Biochemist: The target is a GCN5-related N-acetyltransferase from the Bacteroidota/Chlorobiota group, with this sequence: MPARTQQLTGALEIREGLEGLTPGRIMTLYRRAPLLRPVDDPRRVWQMFENSSLVLTAWHDGRLVGIARVLTDGVLYSYLCDLAVEPDVQGLGIGRRLIEAVLERCRGTELVLRDSDISAGFYARLGFERVHNAWMRRA

The starting binder is a nanobody: QLQLVESGGGLVQAGGSMRLSCAASGSIIGDNMGWHRQAPGKQRELVAAINRRYTIYDDSVKGRFTISRDNTKNTVYLQMNSLKVEDTAVYYCARWDSLAFDVAYWGQGTQVTVSS

Backbone model:
Amino acid sequence: MPARTQQLTGALEIREGLEGLTPGRIMTLYRRAPLLRPVDDPRRVWQMFENSSLVLTAWHDGRLVGIARVLTDGVLYSYLCDLAVEPDVQGLGIGRRLIEAVLERCRGTELVLRDSDISAGFYARLGFERVHNAWMRRA
Amino acid sequence: QLQLVESGGGLVQAGGSMRLSCAASGSIIGDNMGWHRQAPGKQRELVAAINRRYTIYDDSVKGRFTISRDNTKNTVYLQMNSLKVEDTAVYYCARWDSLAFDVAYWGQGTQVTVSS
Repeated sequence: MPARTQQLTGALEIREGLEGLTPGRIMTLYRRAPLLRPVDDPRRVWQMFENSSLVLTAWHDGRLVGIARVLTDGVLYSYLCDLAVEPDVQGLGIGRRLIEAVLERCRGTELVLRDSDISAGFYARLGFERVHNAWMRRA
Repeated sequence: QLQLVESGGGLVQAGGSMRLSCAASGSIIGDNMGWHRQAPGKQRELVAAINRRYTIYDDSVKGRFTISRDNTKNTVYLQMNSLKVEDTAVYYCARWDSLAFDVAYWGQGTQVTVSS
């Protein structure tokens, strides 16, 4: 018997770039996910995206369902700034597919992210390791 | 395991005020904390969220609700003023990662009922 696969209704597509994004679509996804960012000013939201080196989006039946936003020099270092997935499709591997796409596009760089211990097992299974030599100056 | 315990819900007249509390069993410094609500027959929706740098409010509650926290008590508050019948819902405290593809911890919920 063929292996059972988890299926989304319709096709899932990963896109690169800002096509199809608007401040409103970003703000809606971030509020619903939720991803806590300054999403009450569309000009600031758009500036965040325009100034990012890499943006990946996930689309399901024409609906924006996920975003990954990355700062990268394409050579040595990458920083995953945002990863958000619509709640009604969380747990279906969209977040993993977005991170895997980031890793592919940023091949050869060290990809850094900040997250809490809640997701440590998820990142470990993707080959991330905890680092202890980072410093932060609060804004 | 982090535990989240909501309190403060109940029955209130429209136009009244109520404060919800969410006590965490460990430090909440740096964490995303917030309140969601679920009205009968509707999907759960974000009401307000707070972390070290930002607060966010749903448009339907801006100017009426205030989220705050006390890091020494590991407690997050939702002050709800000018309550409307439409605010009737089960209110859930939540804690999640800074990258949002799962919500990791939820409280058991507290009922808020606003009567006309």

How does it sit on the target?

Structural biologist: The structures and outcomes here are computed predictions, and real binding may differ. Numbering is sequential along each chain and follows no antibody scheme. In the binder's CDR3, L99, A100 and F101 gather around target L83, while D97 and S98 meet the target loop from D115 to S119. Binder N32 in CDR1, with N51 and I56 in CDR2, surrounds target L36 on another loop.

Biochemist: What does the substitution A100W do?

Structural biologist: Binder A100 rests against target A33, P34 and L35, and forms backbone hydrogen bonds with target L83 and V85. The candidate is predicted to bind worse than the start. It has no reliable placement, but tryptophan is probably too large for a spot where the backbones come so close.

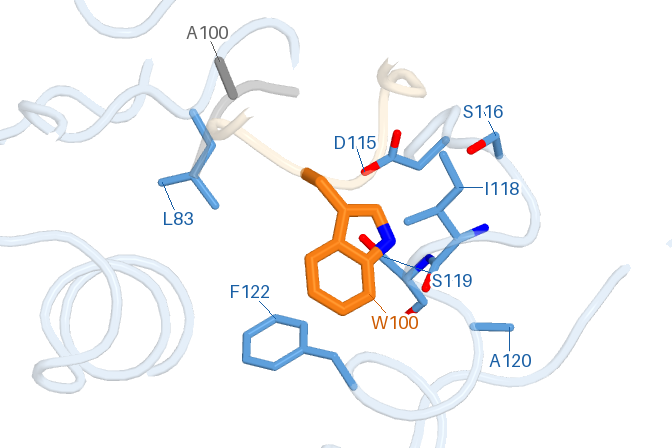
A100W, with the old side chain in gray, the new one in orange and target residues including L83, D115 and F122 in blue. These views use one predicted model apiece and draw its polar contacts as dashes; the description keeps to bonds found in a majority of the models.

Biochemist: And a flexible side chain there, A100M?

Structural biologist: It replaces the same alanine beside target A33 to L35. Predicted affinity decreases, and the binding arrangement is uncertain. Both larger residues fare worse, which suggests that space is limited.

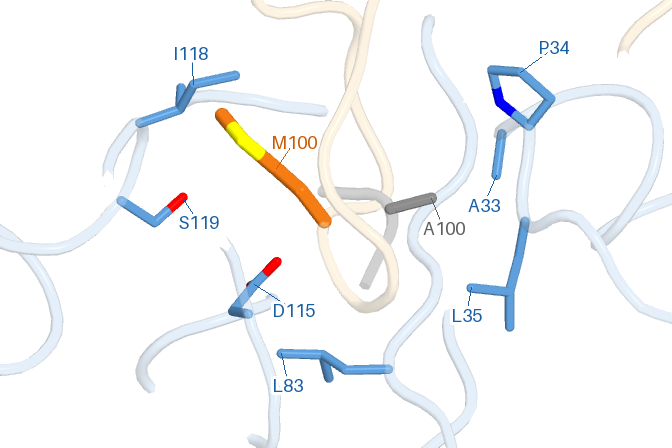
A100M, shown with target residues including A33, P34, L35 and L83.

Biochemist: What about V103A, further along CDR3?

Structural biologist: Binder V103 only grazes target Q90. Alanine is expected to reduce affinity, so the start remains the running best. No dependable pose emerges, and so light a contact does not readily explain the loss.

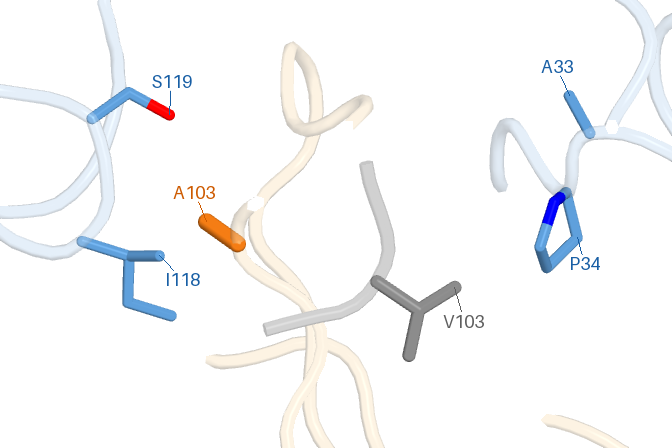
V103A, shown with target A33, P34, I118 and S119.

Biochemist: How does D97L fare?

Structural biologist: Binder D97 hydrogen-bonds to target S116 and S119 and lies against target I118 and the similarly charged D115. With leucine, the nanobody is predicted to bind worse and cannot be placed with confidence. Losing the hydrogen bonds may cost more than removing the repulsion gains.

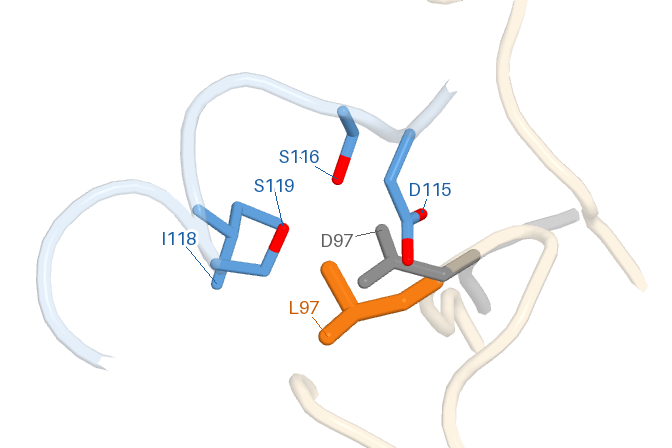
D97L, shown with target D115, S116, I118 and S119.

Biochemist: What happens with V103P?

Structural biologist: This replaces the valine that brushes target Q90. Predicted affinity increases, making this candidate the running best. The proline sits against target Q90 and G91. Binder D97 loses its unfavorable closeness to target D115, packs against target S119 and gains a hydrogen bond to target Y123. On the other hand, binder S98 loses its backbone bond to target D115, and binder R52 approaches the like charge of target R114. Proline restricts the backbone, so it may hold CDR3 in a better-fitting shape.

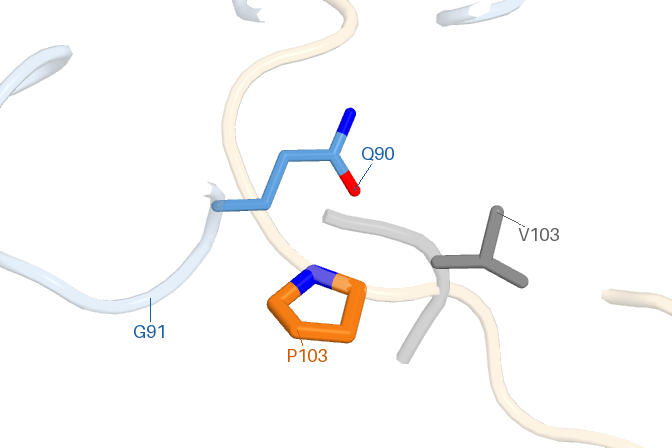
V103P, shown with target Q90 and G91.

Biochemist: With P103 carried forward, what does I56W do?

Structural biologist: Binder I56 in CDR2 leans on target L36. This candidate is predicted to bind far worse. Its contacts cannot be read reliably, though the large ring may crowd the cluster around that leucine.

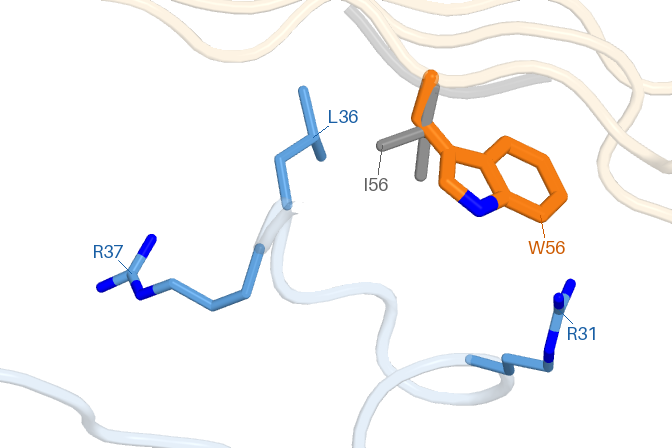
I56W, shown with target R31, L36 and R37.

Biochemist: And N32L, in CDR1?

Structural biologist: Binder N32 also touches target L36. Predicted affinity decreases sharply, with no trustworthy pose. Pairing two leucines sounds attractive, but asparagine's shape or polar amide may be needed to organize this part of the binder.

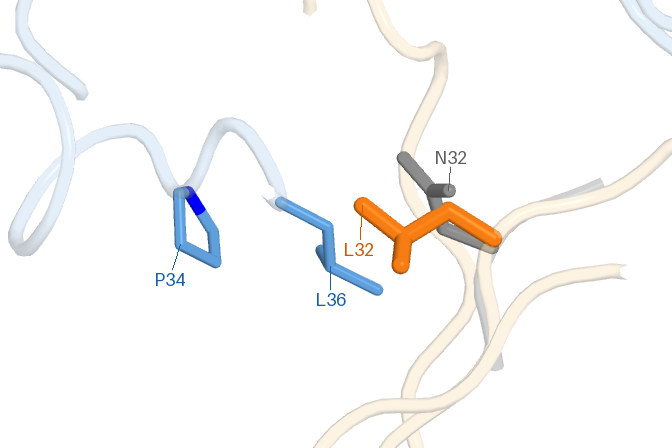
N32L, shown with target P34 and L36.

Biochemist: What about its neighbor, with D31T?

Structural biologist: In the running best, binder D31 hydrogen-bonds to target S116 and contacts target I118. Threonine is expected to reduce affinity greatly. The complex is uncertain, so I can only infer that a branched, neutral side chain fails to reproduce aspartate's bonding geometry.

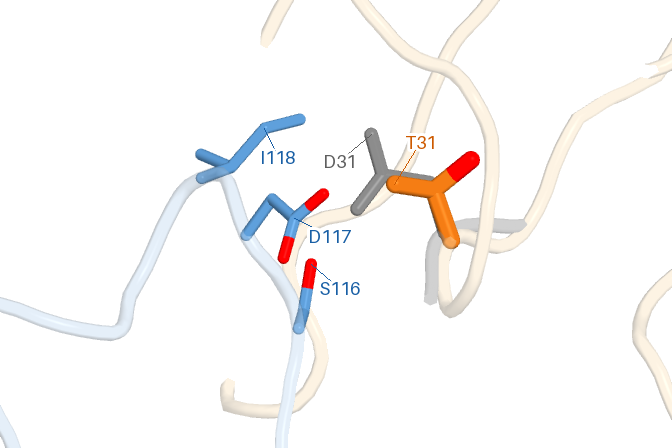
D31T, shown with target S116, D117 and I118.

Biochemist: How does N32D compare with the running best?

Structural biologist: Here the asparagine against target L36 gives way to an acid of nearly the same shape. The candidate is predicted to bind much worse and has no clear placement. Since leucine and aspartate both lose, the neutral amide itself probably matters, perhaps as a hydrogen bond donor.

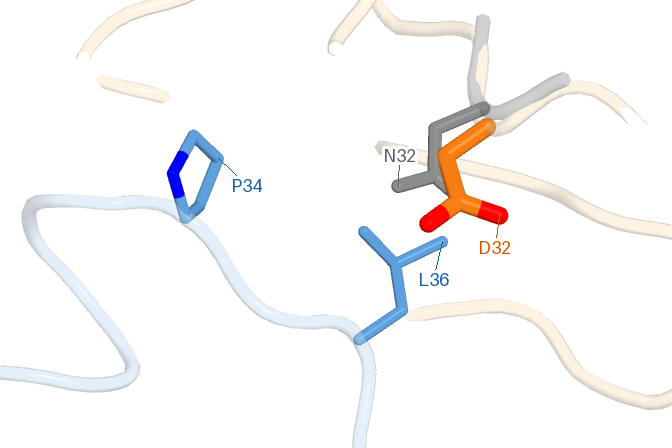
N32D, shown with target P34 and L36.

Biochemist: What does G30P do?

Structural biologist: Binder G30 in CDR1 makes only glancing contact with target D115 and S116. Predicted affinity decreases steeply, and the pose is unresolved. Proline may force a backbone shape that this loop cannot accommodate.

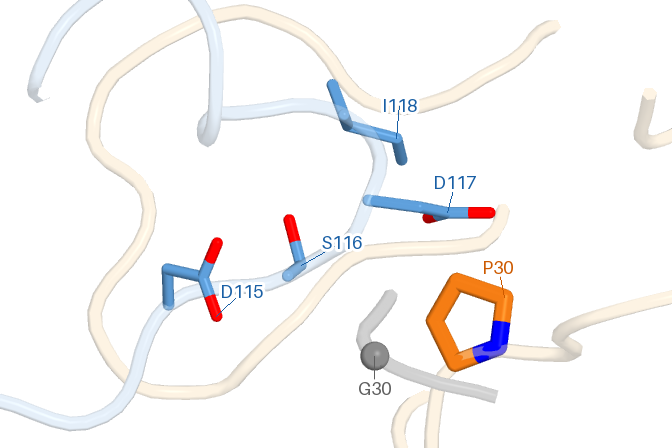
G30P, shown with target D115, S116, D117 and I118.

Biochemist: And I50F, in CDR2?

Structural biologist: Binder I50 hardly reaches target L36. Phenylalanine is expected to reduce affinity substantially. There is no reliable complex to inspect, and that faint contact does not account for the effect. The ring might disturb the nanobody's own packing.

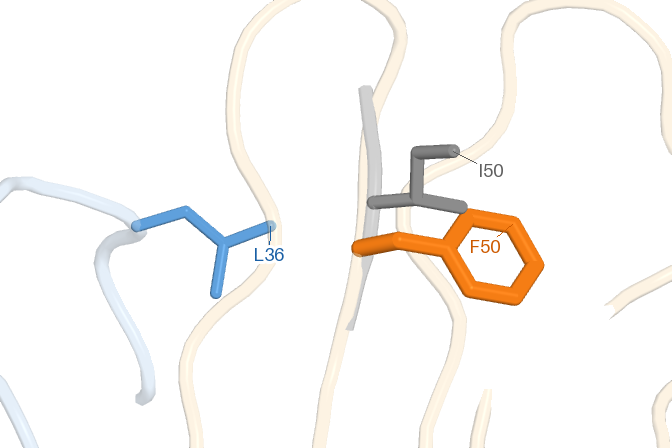
I50F, shown with target L36.

Biochemist: What happens with D97S?

Structural biologist: Binder D97 now hydrogen-bonds to target S116, S119 and Y123. The serine candidate is predicted to bind far better and becomes the running best. S97 keeps only the bond to target S119, and binder L99 loses contact with target L80. However, binder S98 gains backbone and side-chain hydrogen bonds to target D115, and binder G30 gains a backbone bond to target S116. A small, neutral, polar residue probably lets its neighbors settle against this acidic loop. Leucine, tried before P103 was present, also removes the charge but is bulkier and has no hydroxyl.

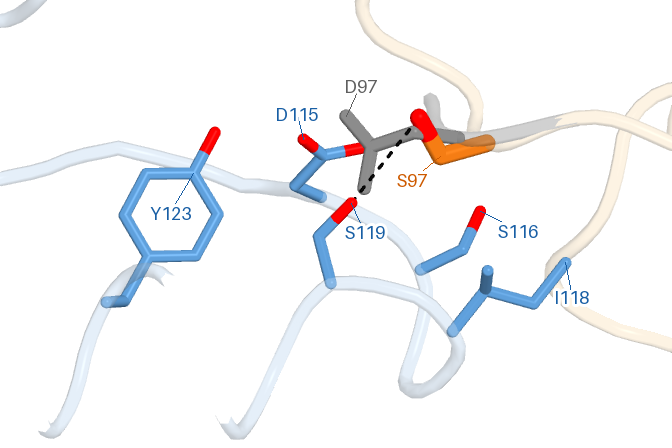
D97S, shown with target D115, S116, I118, S119 and Y123.

Biochemist: With S97 and P103 in place, what about Y54V?

Structural biologist: Binder Y54 in CDR2 lies against target P38. Predicted affinity decreases greatly. Valine touches target L36 and P38, but binder S98 loses its side-chain bond to target D115, binder D31 leaves target I118, and binder R53 nears the positive charge of target R37. Aromatic rings pack well against proline, so the tyrosine may steady the whole binder's orientation.

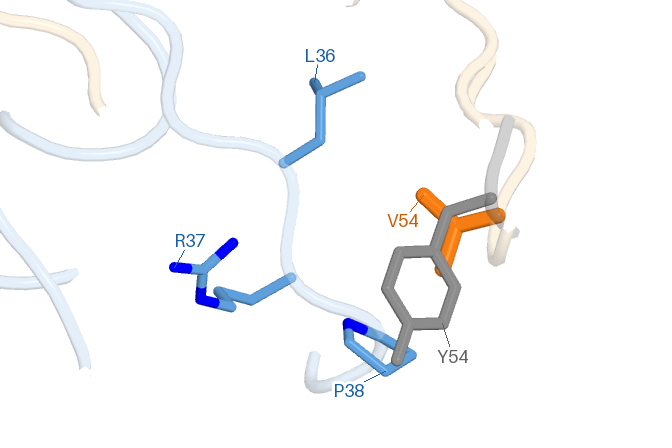
Y54V, shown with target L36, R37 and P38.

Biochemist: How does L99G fare?

Structural biologist: Binder L99 contacts target D82, L83 and D115, with a backbone hydrogen bond to the last. With glycine, the design is predicted to bind far worse and has no dependable pose. Removing the side chain likely leaves a gap and loosens CDR3.

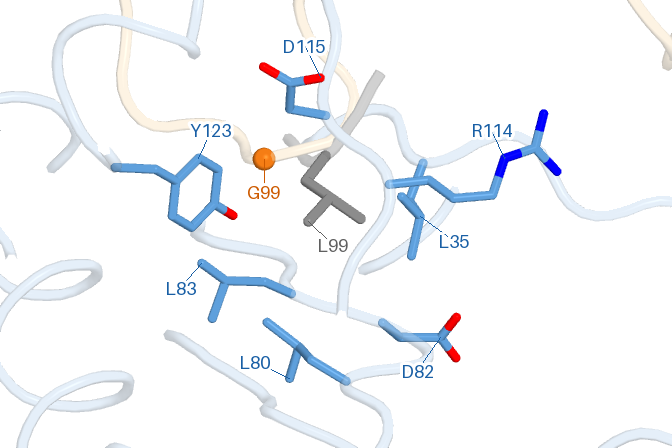
L99G, shown with target residues including D82, L83 and D115.

Biochemist: What about reversing a charge with R52D?

Structural biologist: Binder R52 in CDR2 sits near target R138, and both are positive. The substitution is expected to enhance affinity, and it joins the running best. D52 forms a salt bridge with that arginine, so turning repulsion into attraction is the likely explanation.

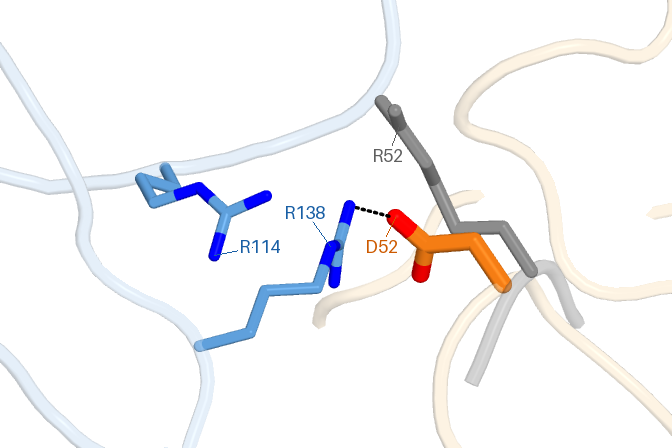
R52D, shown with target R114 and R138.

Biochemist: And G30D on that background?

Structural biologist: Binder G30 makes a backbone hydrogen bond to target S116. Predicted affinity is essentially unchanged, so the running best keeps glycine. Aspartate preserves the bond, and binder S97 picks up contact with target I118. Taken with G30P, this suggests that backbone geometry matters more here than side-chain contacts.

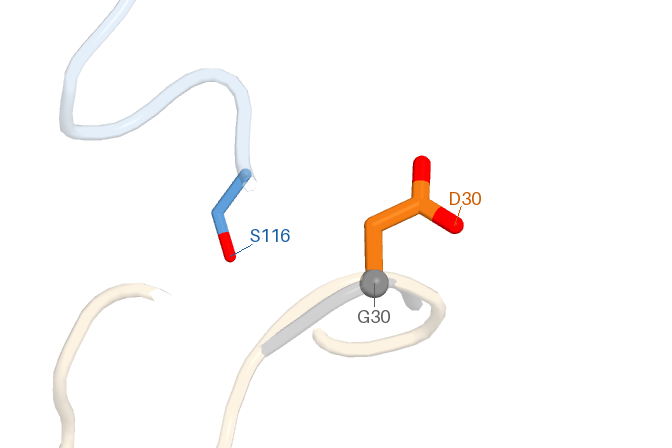
G30D, shown with target S116.

Biochemist: What does F101R do?

Structural biologist: Binder F101 nestles among target L83, V85, G95 and F122. The candidate is predicted to bind much worse. Arginine still touches target L83 and F122, and hydrogen bonds form with target S119 and the backbone of target G91. Elsewhere, the salt bridge to target R138 disappears, and target I118 loses binder D31 and R95 while gaining binder S97. The polar bonds apparently cannot compensate for putting a charge in a hydrophobic pocket.

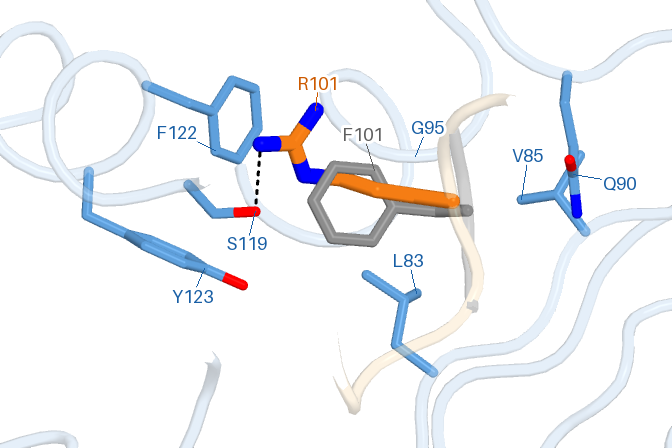
F101R, shown with target residues including L83, V85, S119 and F122.

Biochemist: And F101G?

Structural biologist: This removes the ring from the same pocket around target L83 and F122. Predicted affinity decreases sharply. Glycine makes no lasting target contact. Binder L99 reaches target F122 and binder S97 reaches target I118, but binder L2, G30 and D31 lose contacts with target S116 or I118, and binder R53 nears target R37. Both substitutions at this position point to the ring as a hydrophobic anchor.

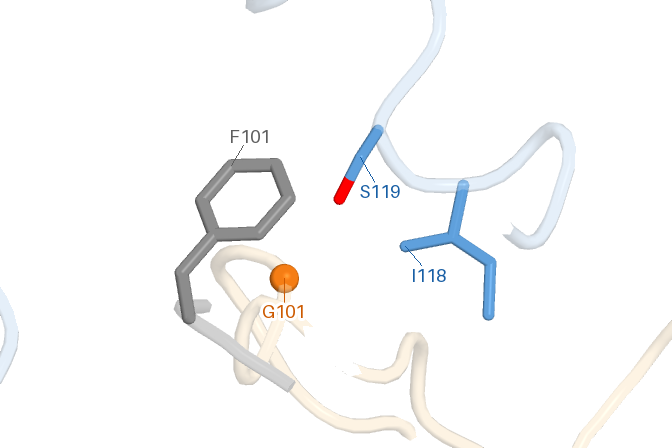
F101G, shown with target I118 and S119.

Biochemist: Which design is best overall?

Structural biologist: It is R52D + D97S + V103P, which is predicted to bind far better than the start and has a confidently modelled interface. Its sequence is: QLQLVESGGGLVQAGGSMRLSCAASGSIIGDNMGWHRQAPGKQRELVAAINDRYTIYDDSVKGRFTISRDNTKNTVYLQMNSLKVEDTAVYYCARWSSLAFDPAYWGQGTQVTVSS

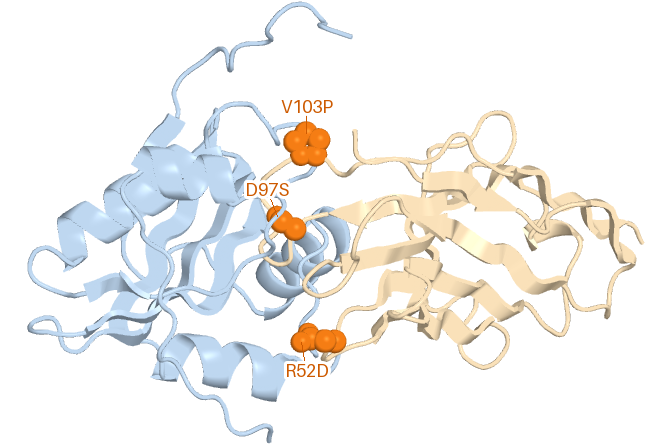
The whole final complex, with the target pale blue, the binder pale orange and the side chains from R52D + D97S + V103P as orange spheres.

Biochemist: So what does this target want from a binder?

Structural biologist: The predictions favor a CDR3 that fits closely around target L83 and V85, with leucine at binder position 99, a small alanine at 100 where the backbones pair, and phenylalanine at 101 filling the hydrophobic pocket. They favor proline at binder position 103 beside target Q90 and G91, and serines at 97 and 98 to bond with target S119 and D115.

Outside CDR3, they favor an acid at binder position 52 facing target R138, binder D31 bonding to target S116, binder N32 and I56 against target L36, and binder Y54 on target P38.

On the binder, they argue against extra bulk at 50, 56 or 100, leucine at 32 or 97, aspartate at 32, threonine at 31, proline at 30 and arginine at 101. Trimming the side chains at 54, 99, 101 or 103 is also expected to reduce affinity.